One Helix Against a Tryptophan: Redesigning a Minibinder for a Cyclophilin-Like Domain

A tryptophan stands out on this target's surface. It is a broad, greasy ring system with an aspartate right beside it in the chain, so a binder that comes close has to satisfy oil and charge almost in the same spot. Tyrosines, an arginine and a short loop surround the pair and complete the site.

The target is a cyclophilin-like domain-containing protein from Secundilactobacillus collinoides, and the sequence shown may be one domain of it. The binder is a minibinder of 69 residues. Structures and verdicts on binding alike are computed: each call of stronger or weaker comes from a predicted interface, not from a laboratory measurement.

Target sequence: MRVKTELQTFDIKLIDNAVTAALQHQFPLDLTITARAGVEFYGKLSDALATTDATATSQIKSGALYYYPDWQALSFQLKDLDISPYTMIYLGELPVQLVTLLQETNRQDFIVNLS

Starting binder sequence: MSLAAKIVEKLYEKKGIEATEKDVRHLIFAAKIGDLDFKIPVAYKGKEIELPAMTDEQAEKFLKKLEKI

In silico complex, binder last:
Amino acid sequence: MRVKTELQTFDIKLIDNAVTAALQHQFPLDLTITARAGVEFYGKLSDALATTDATATSQIKSGALYYYPDWQALSFQLKDLDISPYTMIYLGELPVQLVTLLQETNRQDFIVNLS
Amino acid sequence: MSLAAKIVEKLYEKKGIEATEKDVRHLIFAAKIGDLDFKIPVAYKGKEIELPAMTDEQAEKFLKKLEKI
């Protein structure tokens, strides 16, 4: 998946499952991602992703992309968290350059194009 | 029945506040990840009010308070 900002393009390696396939069917997608609590940037999708047979986890890893079904959101995670009893679905790893950008920015919002 | 579902039931029963279980779950989730300023608008007597983020402990105390009304 390509993530295009105003200044840079990043590549995210998605795992191969039904959730990532459903996400790719929405491409090209403009998404506003918003900073929350210094732990993530998240962006709500217009349409829910099918999550049948997806493995959910409460153990969140810094530098990973997740789907949060309860909020219908993609989550760009910046800190290791235990979110029990809540769960998210792992989608892939974020490139270090994107993690660094999100950690160092003072911006509350980014518009990203996903393709 | 979950804590969030119990709170939703009592908010309606005691106050006429219309929240969803999804809303209350997300208020608790937001507090869990440190987003203490997070709020969700909910319907009250034809207008909107805001419910604040609350920890699990705050949510339990809130439920007990609602039950006493």

The tryptophan is the target's Trp71, and its neighbor is Asp70. Most of the binder's contacts come from its second helix, with a few more from the loop and strand that follow. Each edit below is tried on the best design so far, which is called the baseline. At first, that is the starting design.

Is the R25Q variant better than, worse than, or the same as the baseline for binding the target? Arg25, on the binder's second helix, forms a salt bridge with the target's Asp70, and its backbone hydrogen-bonds to Tyr86. Worse, according to the prediction, so the baseline stays. The model gives no trustworthy placement for Gln25, so its new contacts can't be read. A likely reason is charge: glutamine is polar but neutral, and can't form a salt bridge with an aspartate.

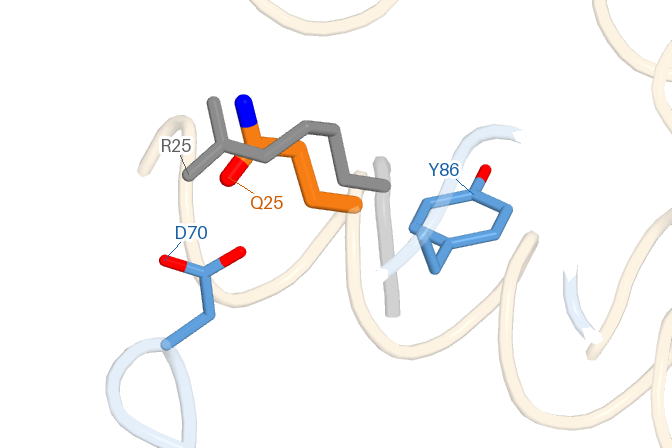
Close-up of R25Q beside the target's Asp70 and Tyr86, with the old side chain in gray, the new one in orange and the target's residues in blue. Only one of the repeated predictions is pictured each time, with dashes for its possible hydrogen bonds; the discussion ignores those that don't recur across predictions.

Does F38I reduce the binder's affinity for the target? Phe38 sits in the loop after the helix and lies against the target's Trp71. Yes, predicted affinity seems to decrease, and the edit is dropped. The position of Ile38 is too uncertain to interpret. Isoleucine is still greasy, but it has no aromatic ring to set against the tryptophan, which may be what costs it.

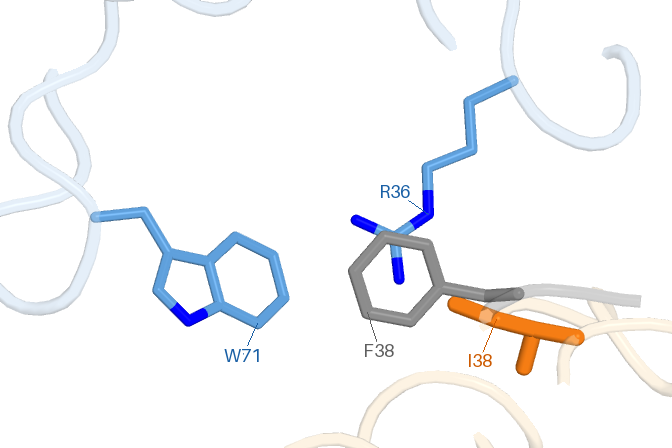
Close-up of F38I with the target's Arg36 and Trp71.

Which way does binding move with D35E? Asp35, in the same loop, touches the target's Arg36, a pairing of opposite charges. Downward: binding is predicted to deteriorate, and the baseline is unchanged. No dependable pose shows where Glu35 goes. The negative charge is kept, so the extra length of glutamate is the likelier problem.

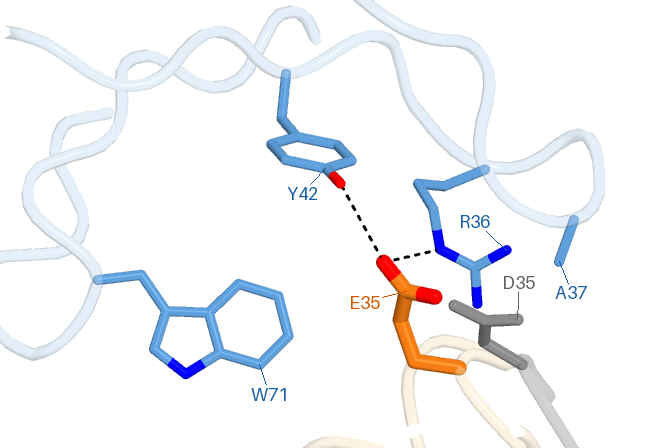
Close-up of D35E with the target's Arg36, Ala37, Tyr42 and Trp71.

Does the D35F variant enhance binding? The residue replaced is again Asp35, with its contact to the target's Arg36. No, the model expects it to reduce binding, so aspartate remains. Phe35 can't be placed with confidence either. Phenylalanine carries no charge to offer the arginine, which probably counts against it.

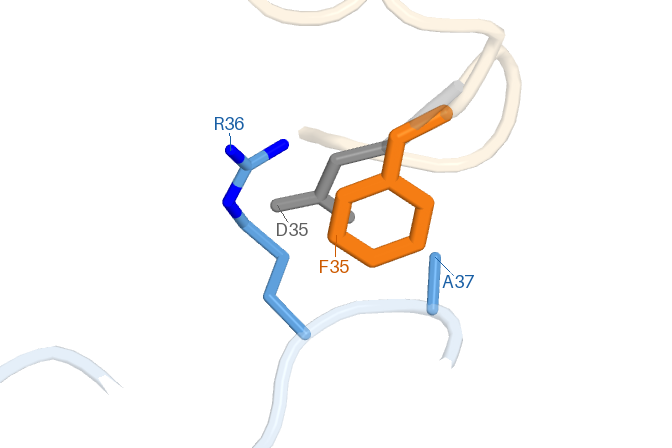
Close-up of D35F with the target's Arg36 and Ala37.

Is the F29W variant better, worse, or the same? Phe29 is in the middle of the binder's second helix and touches four target residues: Tyr68, Ile83, Tyr86 and Met88. Worse, in the model's estimate, and phenylalanine stays in the baseline. The contacts of Trp29 can't be resolved. Tryptophan is aromatic too, but bulkier, so size is a plausible culprit.

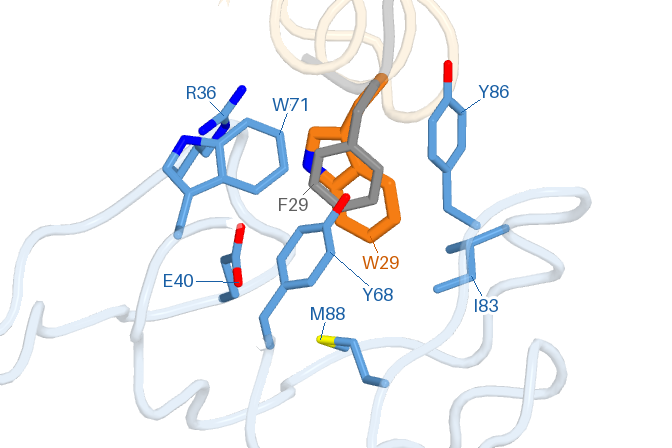
Close-up of F29W with the target's Arg36, Glu40, Tyr68, Trp71, Ile83, Tyr86 and Met88.

Does F29R reduce affinity? The edit puts a long, positively charged side chain where Phe29 meets those same two tyrosines, the isoleucine and the methionine. Yes, affinity is predicted to fall, and the edit isn't kept. The model is unsure where Arg29 sits. The likely cost is trading a greasy ring for a charged chain among mostly greasy and aromatic neighbors.

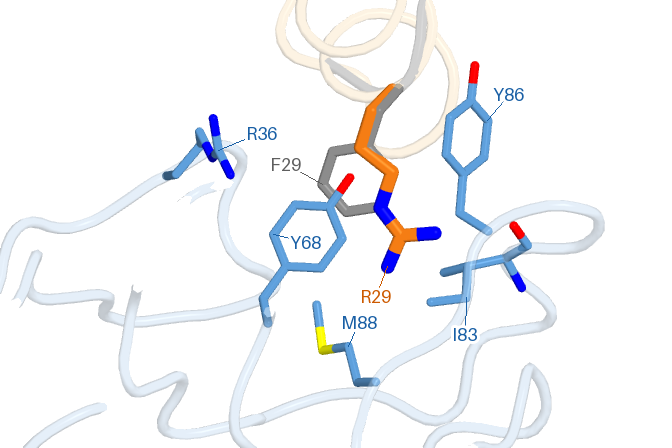
Close-up of F29R, laid onto the earlier design's pose, with the target's Arg36, Tyr68, Ile83, Tyr86 and Met88.

What direction does binding take with F29K? Lysine is also positively charged, but has a slimmer end than arginine. It would replace Phe29 and its contacts with the target's Tyr68, Ile83, Tyr86 and Met88. Downward, by prediction, so the baseline holds. Lys29 has no reliable pose. As with arginine, the loss of the ring and the arrival of a charge seem the simplest explanation.

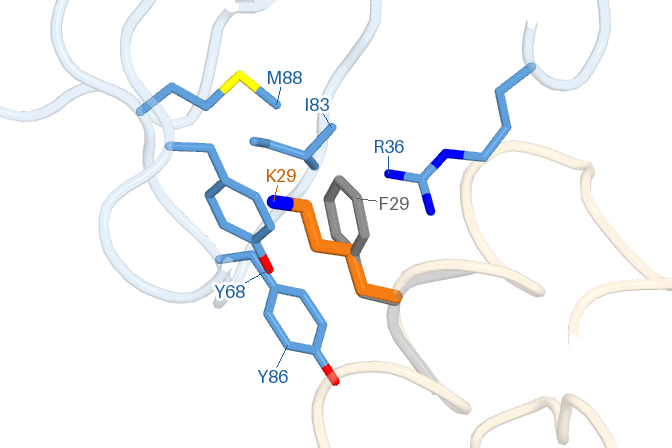
Close-up of F29K, laid onto the earlier design's pose, with the target's Arg36, Tyr68, Ile83, Tyr86 and Met88.

Can F29N enhance binding? Asparagine is small, polar and uncharged, and here it takes over from Phe29 against the same four target residues. No, it is predicted to reduce binding, and phenylalanine stays. Nothing firm can be said about the contacts of Asn29. It is probably too small and too polar to replace what the ring covered.

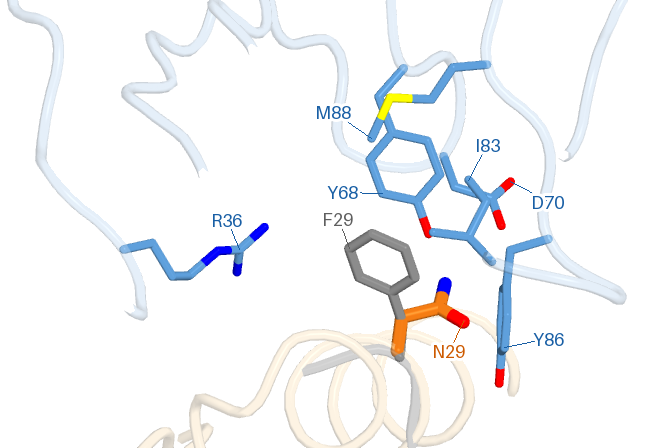
Close-up of F29N, laid onto the earlier design's pose, with the target's Arg36, Tyr68, Asp70, Ile83, Tyr86 and Met88.

How does F29Y compare with the baseline: better, worse, or the same? Tyrosine is phenylalanine plus a hydroxyl group, and the old ring's contacts are Tyr68, Ile83, Tyr86 and Met88 on the target. Better, the model predicts, and F29Y joins the baseline. Tyr29 keeps its contacts with Tyr68, Ile83 and Tyr86, while the one with Met88 is no longer seen. Keeping the ring while adding a polar group may suit this mixed surface, though the contacts alone don't account for the gain.

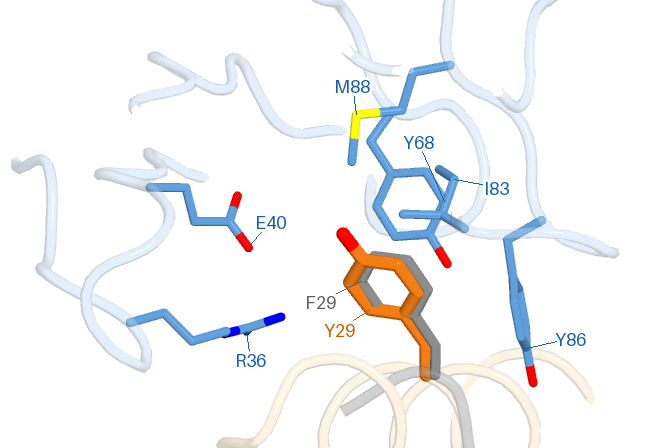
Close-up of F29Y with the target's Arg36, Glu40, Tyr68, Ile83, Tyr86 and Met88.

Does I33Y reduce affinity? Ile33 lies one turn further along the binder's second helix and rests against the target's Arg36 in the current baseline. Yes, and by a wide margin in the prediction, so isoleucine stays. The model can't settle on a pose for Tyr33. Tyrosine is much larger than isoleucine, and there may not be room for it here.

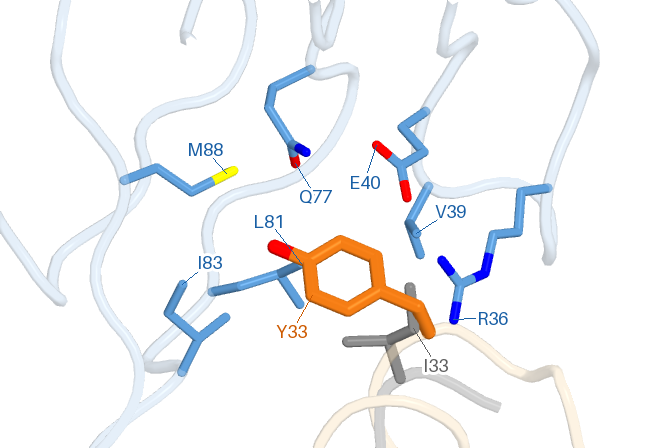
Close-up of I33Y with the target's Arg36, Val39, Glu40, Gln77, Leu81, Ile83 and Met88.

And I33V, which way does that move binding? Valine is greasy like isoleucine but one carbon smaller, and the contact at stake is again the one with the target's Arg36. Upward: binding is predicted to improve, and I33V is carried forward alongside F29Y. Val33 touches both Arg36 and Val39. Nearby, the binder's Tyr29 now also reaches Arg36 and hydrogen-bonds to the target's Glu40. The smaller side chain may let the helix settle better, which would fit those gains.

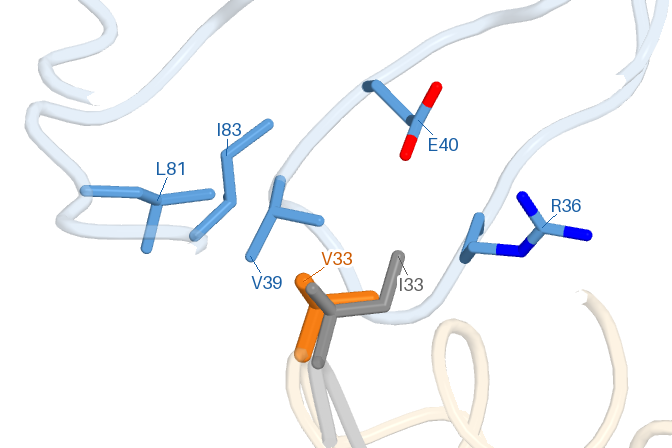
Close-up of I33V with the target's Arg36, Val39, Glu40, Leu81 and Ile83.

Does the D23V variant enhance binding? Asp23, near the start of the binder's second helix, makes only marginal contact with the target's Trp71. No, it is predicted to reduce binding sharply, and aspartate is retained. Val23 has no pose worth reading. So slight a contact doesn't explain so large a drop, and the cause remains open.

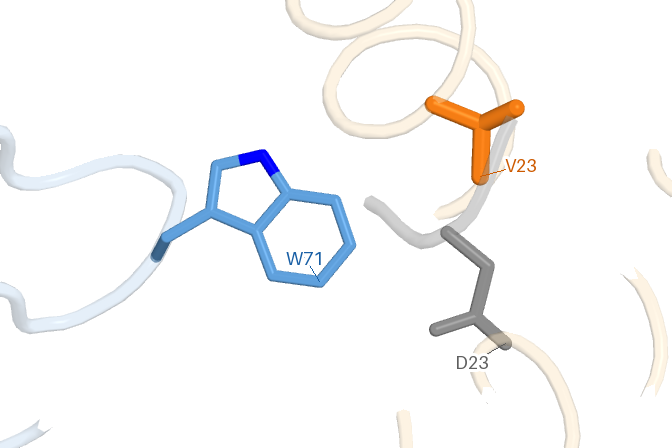
Close-up of D23V with the target's Trp71.

Is Y29W better, worse, or the same? The binder's Tyr29 now touches the target's Arg36, Tyr68, Ile83, Tyr86 and Met88, and hydrogen-bonds to Glu40. Far worse, by the model's reckoning, so tyrosine stays. The placement of Trp29 is not reliable. Tryptophan is bulkier and lacks tyrosine's hydroxyl, and its size is the concern that also fits the earlier swap from phenylalanine.

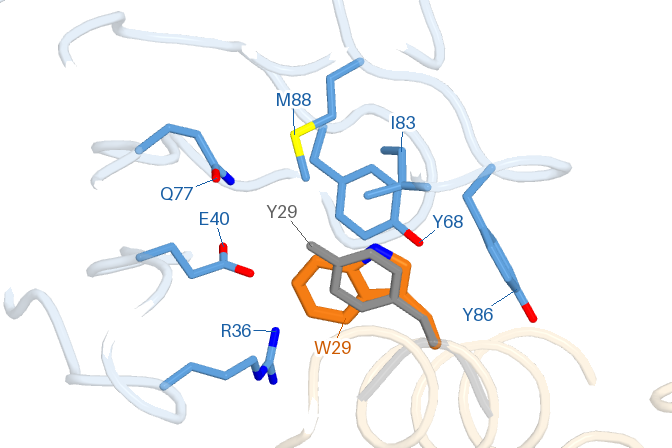
Close-up of Y29W, laid onto the earlier design's pose, with the target's Arg36, Glu40, Tyr68, Gln77, Ile83, Tyr86 and Met88.

Would D35Y reduce the binder's affinity? In the present baseline, Asp35 both touches the target's Arg36 and forms a salt bridge with it. Yes, affinity is predicted to drop heavily, and the edit is set aside. Where Tyr35 ends up is unclear. Like phenylalanine, tyrosine has no negative charge to pair with the arginine, the probable reason for the loss.

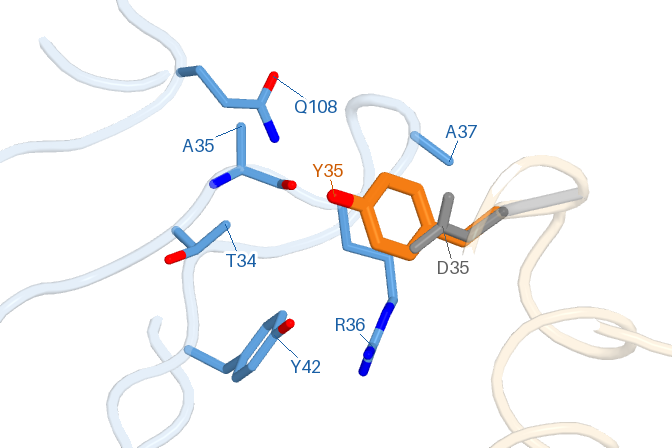
Close-up of D35Y, laid onto the earlier design's pose, with the target's Thr34, Ala35, Arg36, Ala37, Tyr42 and Gln108.

For R25Y, what is the direction of change? Arg25 holds its salt bridge with the target's Asp70, and its backbone still hydrogen-bonds to Tyr86. Downward, and steeply, in the prediction, so arginine remains. This time the new contacts can be read: Tyr25 lies against Tyr86 but no longer engages Asp70, and the binder's neighboring His26 loses its contact with Tyr68. An added aromatic contact apparently doesn't make up for the missing positive charge.

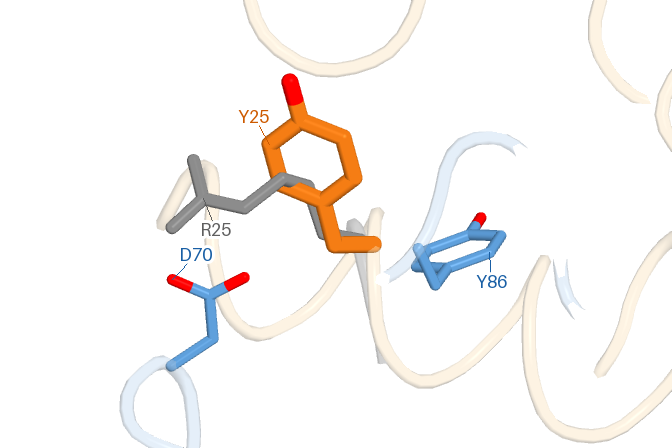
Close-up of R25Y with the target's Asp70 and Tyr86.

Does H26V enhance binding? His26, on the binder's second helix, hydrogen-bonds to the target's Arg36 and also touches Tyr68 and Trp71. Yes, the model predicts a large improvement, and H26V enters the baseline with F29Y and I33V. Val26 gives up the hydrogen bond but lies against Tyr68, Asp70 and Trp71. Elsewhere on the binder, Lys22 gains a contact with Asp70 and Arg25 one with Tyr86. A compact, greasy side chain probably suits the two aromatic residues better than a polar ring does.

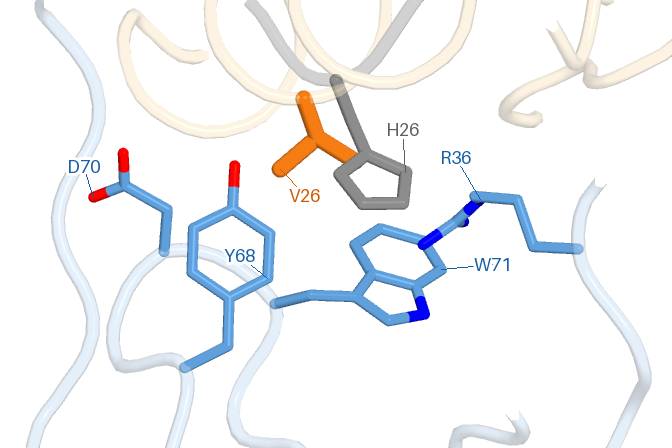
Close-up of H26V with the target's Arg36, Tyr68, Asp70 and Trp71.

Is K22R better, worse, or the same? Lys22, toward the start of the binder's second helix, touches the target's Asp70. Worse, the prediction says, and lysine stays. Arg22 keeps that contact and even gains a salt bridge with Asp70, so the visible contacts don't explain the decline. An extra salt bridge is no guarantee of a better predicted interface.

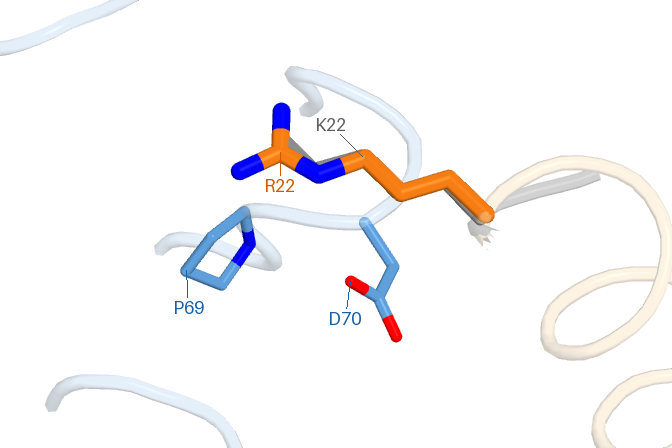
Close-up of K22R with the target's Pro69 and Asp70.

The best design overall is therefore the starting binder with H26V/F29Y/I33V, predicted to bind far better than the original.

Final binder sequence: MSLAAKIVEKLYEKKGIEATEKDVRVLIYAAKVGDLDFKIPVAYKGKEIELPAMTDEQAEKFLKKLEKI

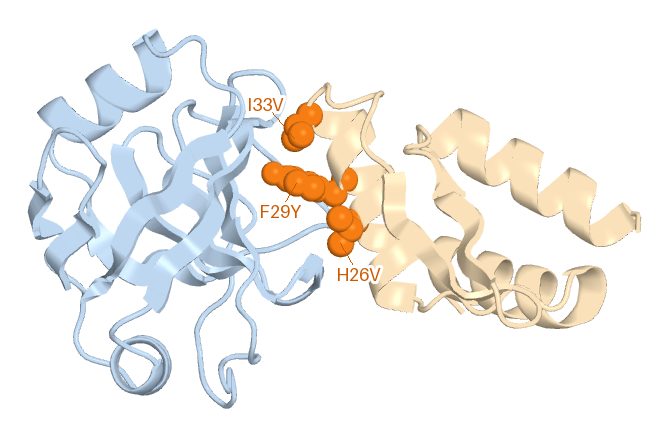
The whole final complex, with the target in pale blue, the binder in pale orange, and the side chains that differ from the start as orange spheres.

What does this target want from a binder? The predictions favor a helix that matches each patch of the site with its own kind of side chain. At position 25, that is a positive charge for the target's Asp70: neutral glutamine and tyrosine both lose ground. At position 26, next to Tyr68 and Trp71, compact and greasy valine is strongly preferred to histidine, although it was tried only with F29Y and I33V already in place.

Position 29 calls for an aromatic ring of moderate size. Tyrosine does best, phenylalanine comes next, and tryptophan, arginine, lysine and asparagine all fall short. At position 33, facing Arg36 and Val39, small and greasy wins: valine over isoleucine, with tyrosine far behind.

In the loop, position 35 favors aspartate opposite Arg36. Glutamate has the right charge but still does worse, and the aromatic replacements lose the charge altogether. Position 38 favors phenylalanine over isoleucine against Trp71.

Two preferences come without a clear reason: aspartate at position 23 and lysine at position 22. Ile28, Lys32 and Ile40 also make contacts in the final model, but no edit tests them, so keeping them is the cautious choice.

The things to avoid are oversized side chains at 29 and 33, loss of the charges at 25 and 35, and the assumption that one more polar contact must help.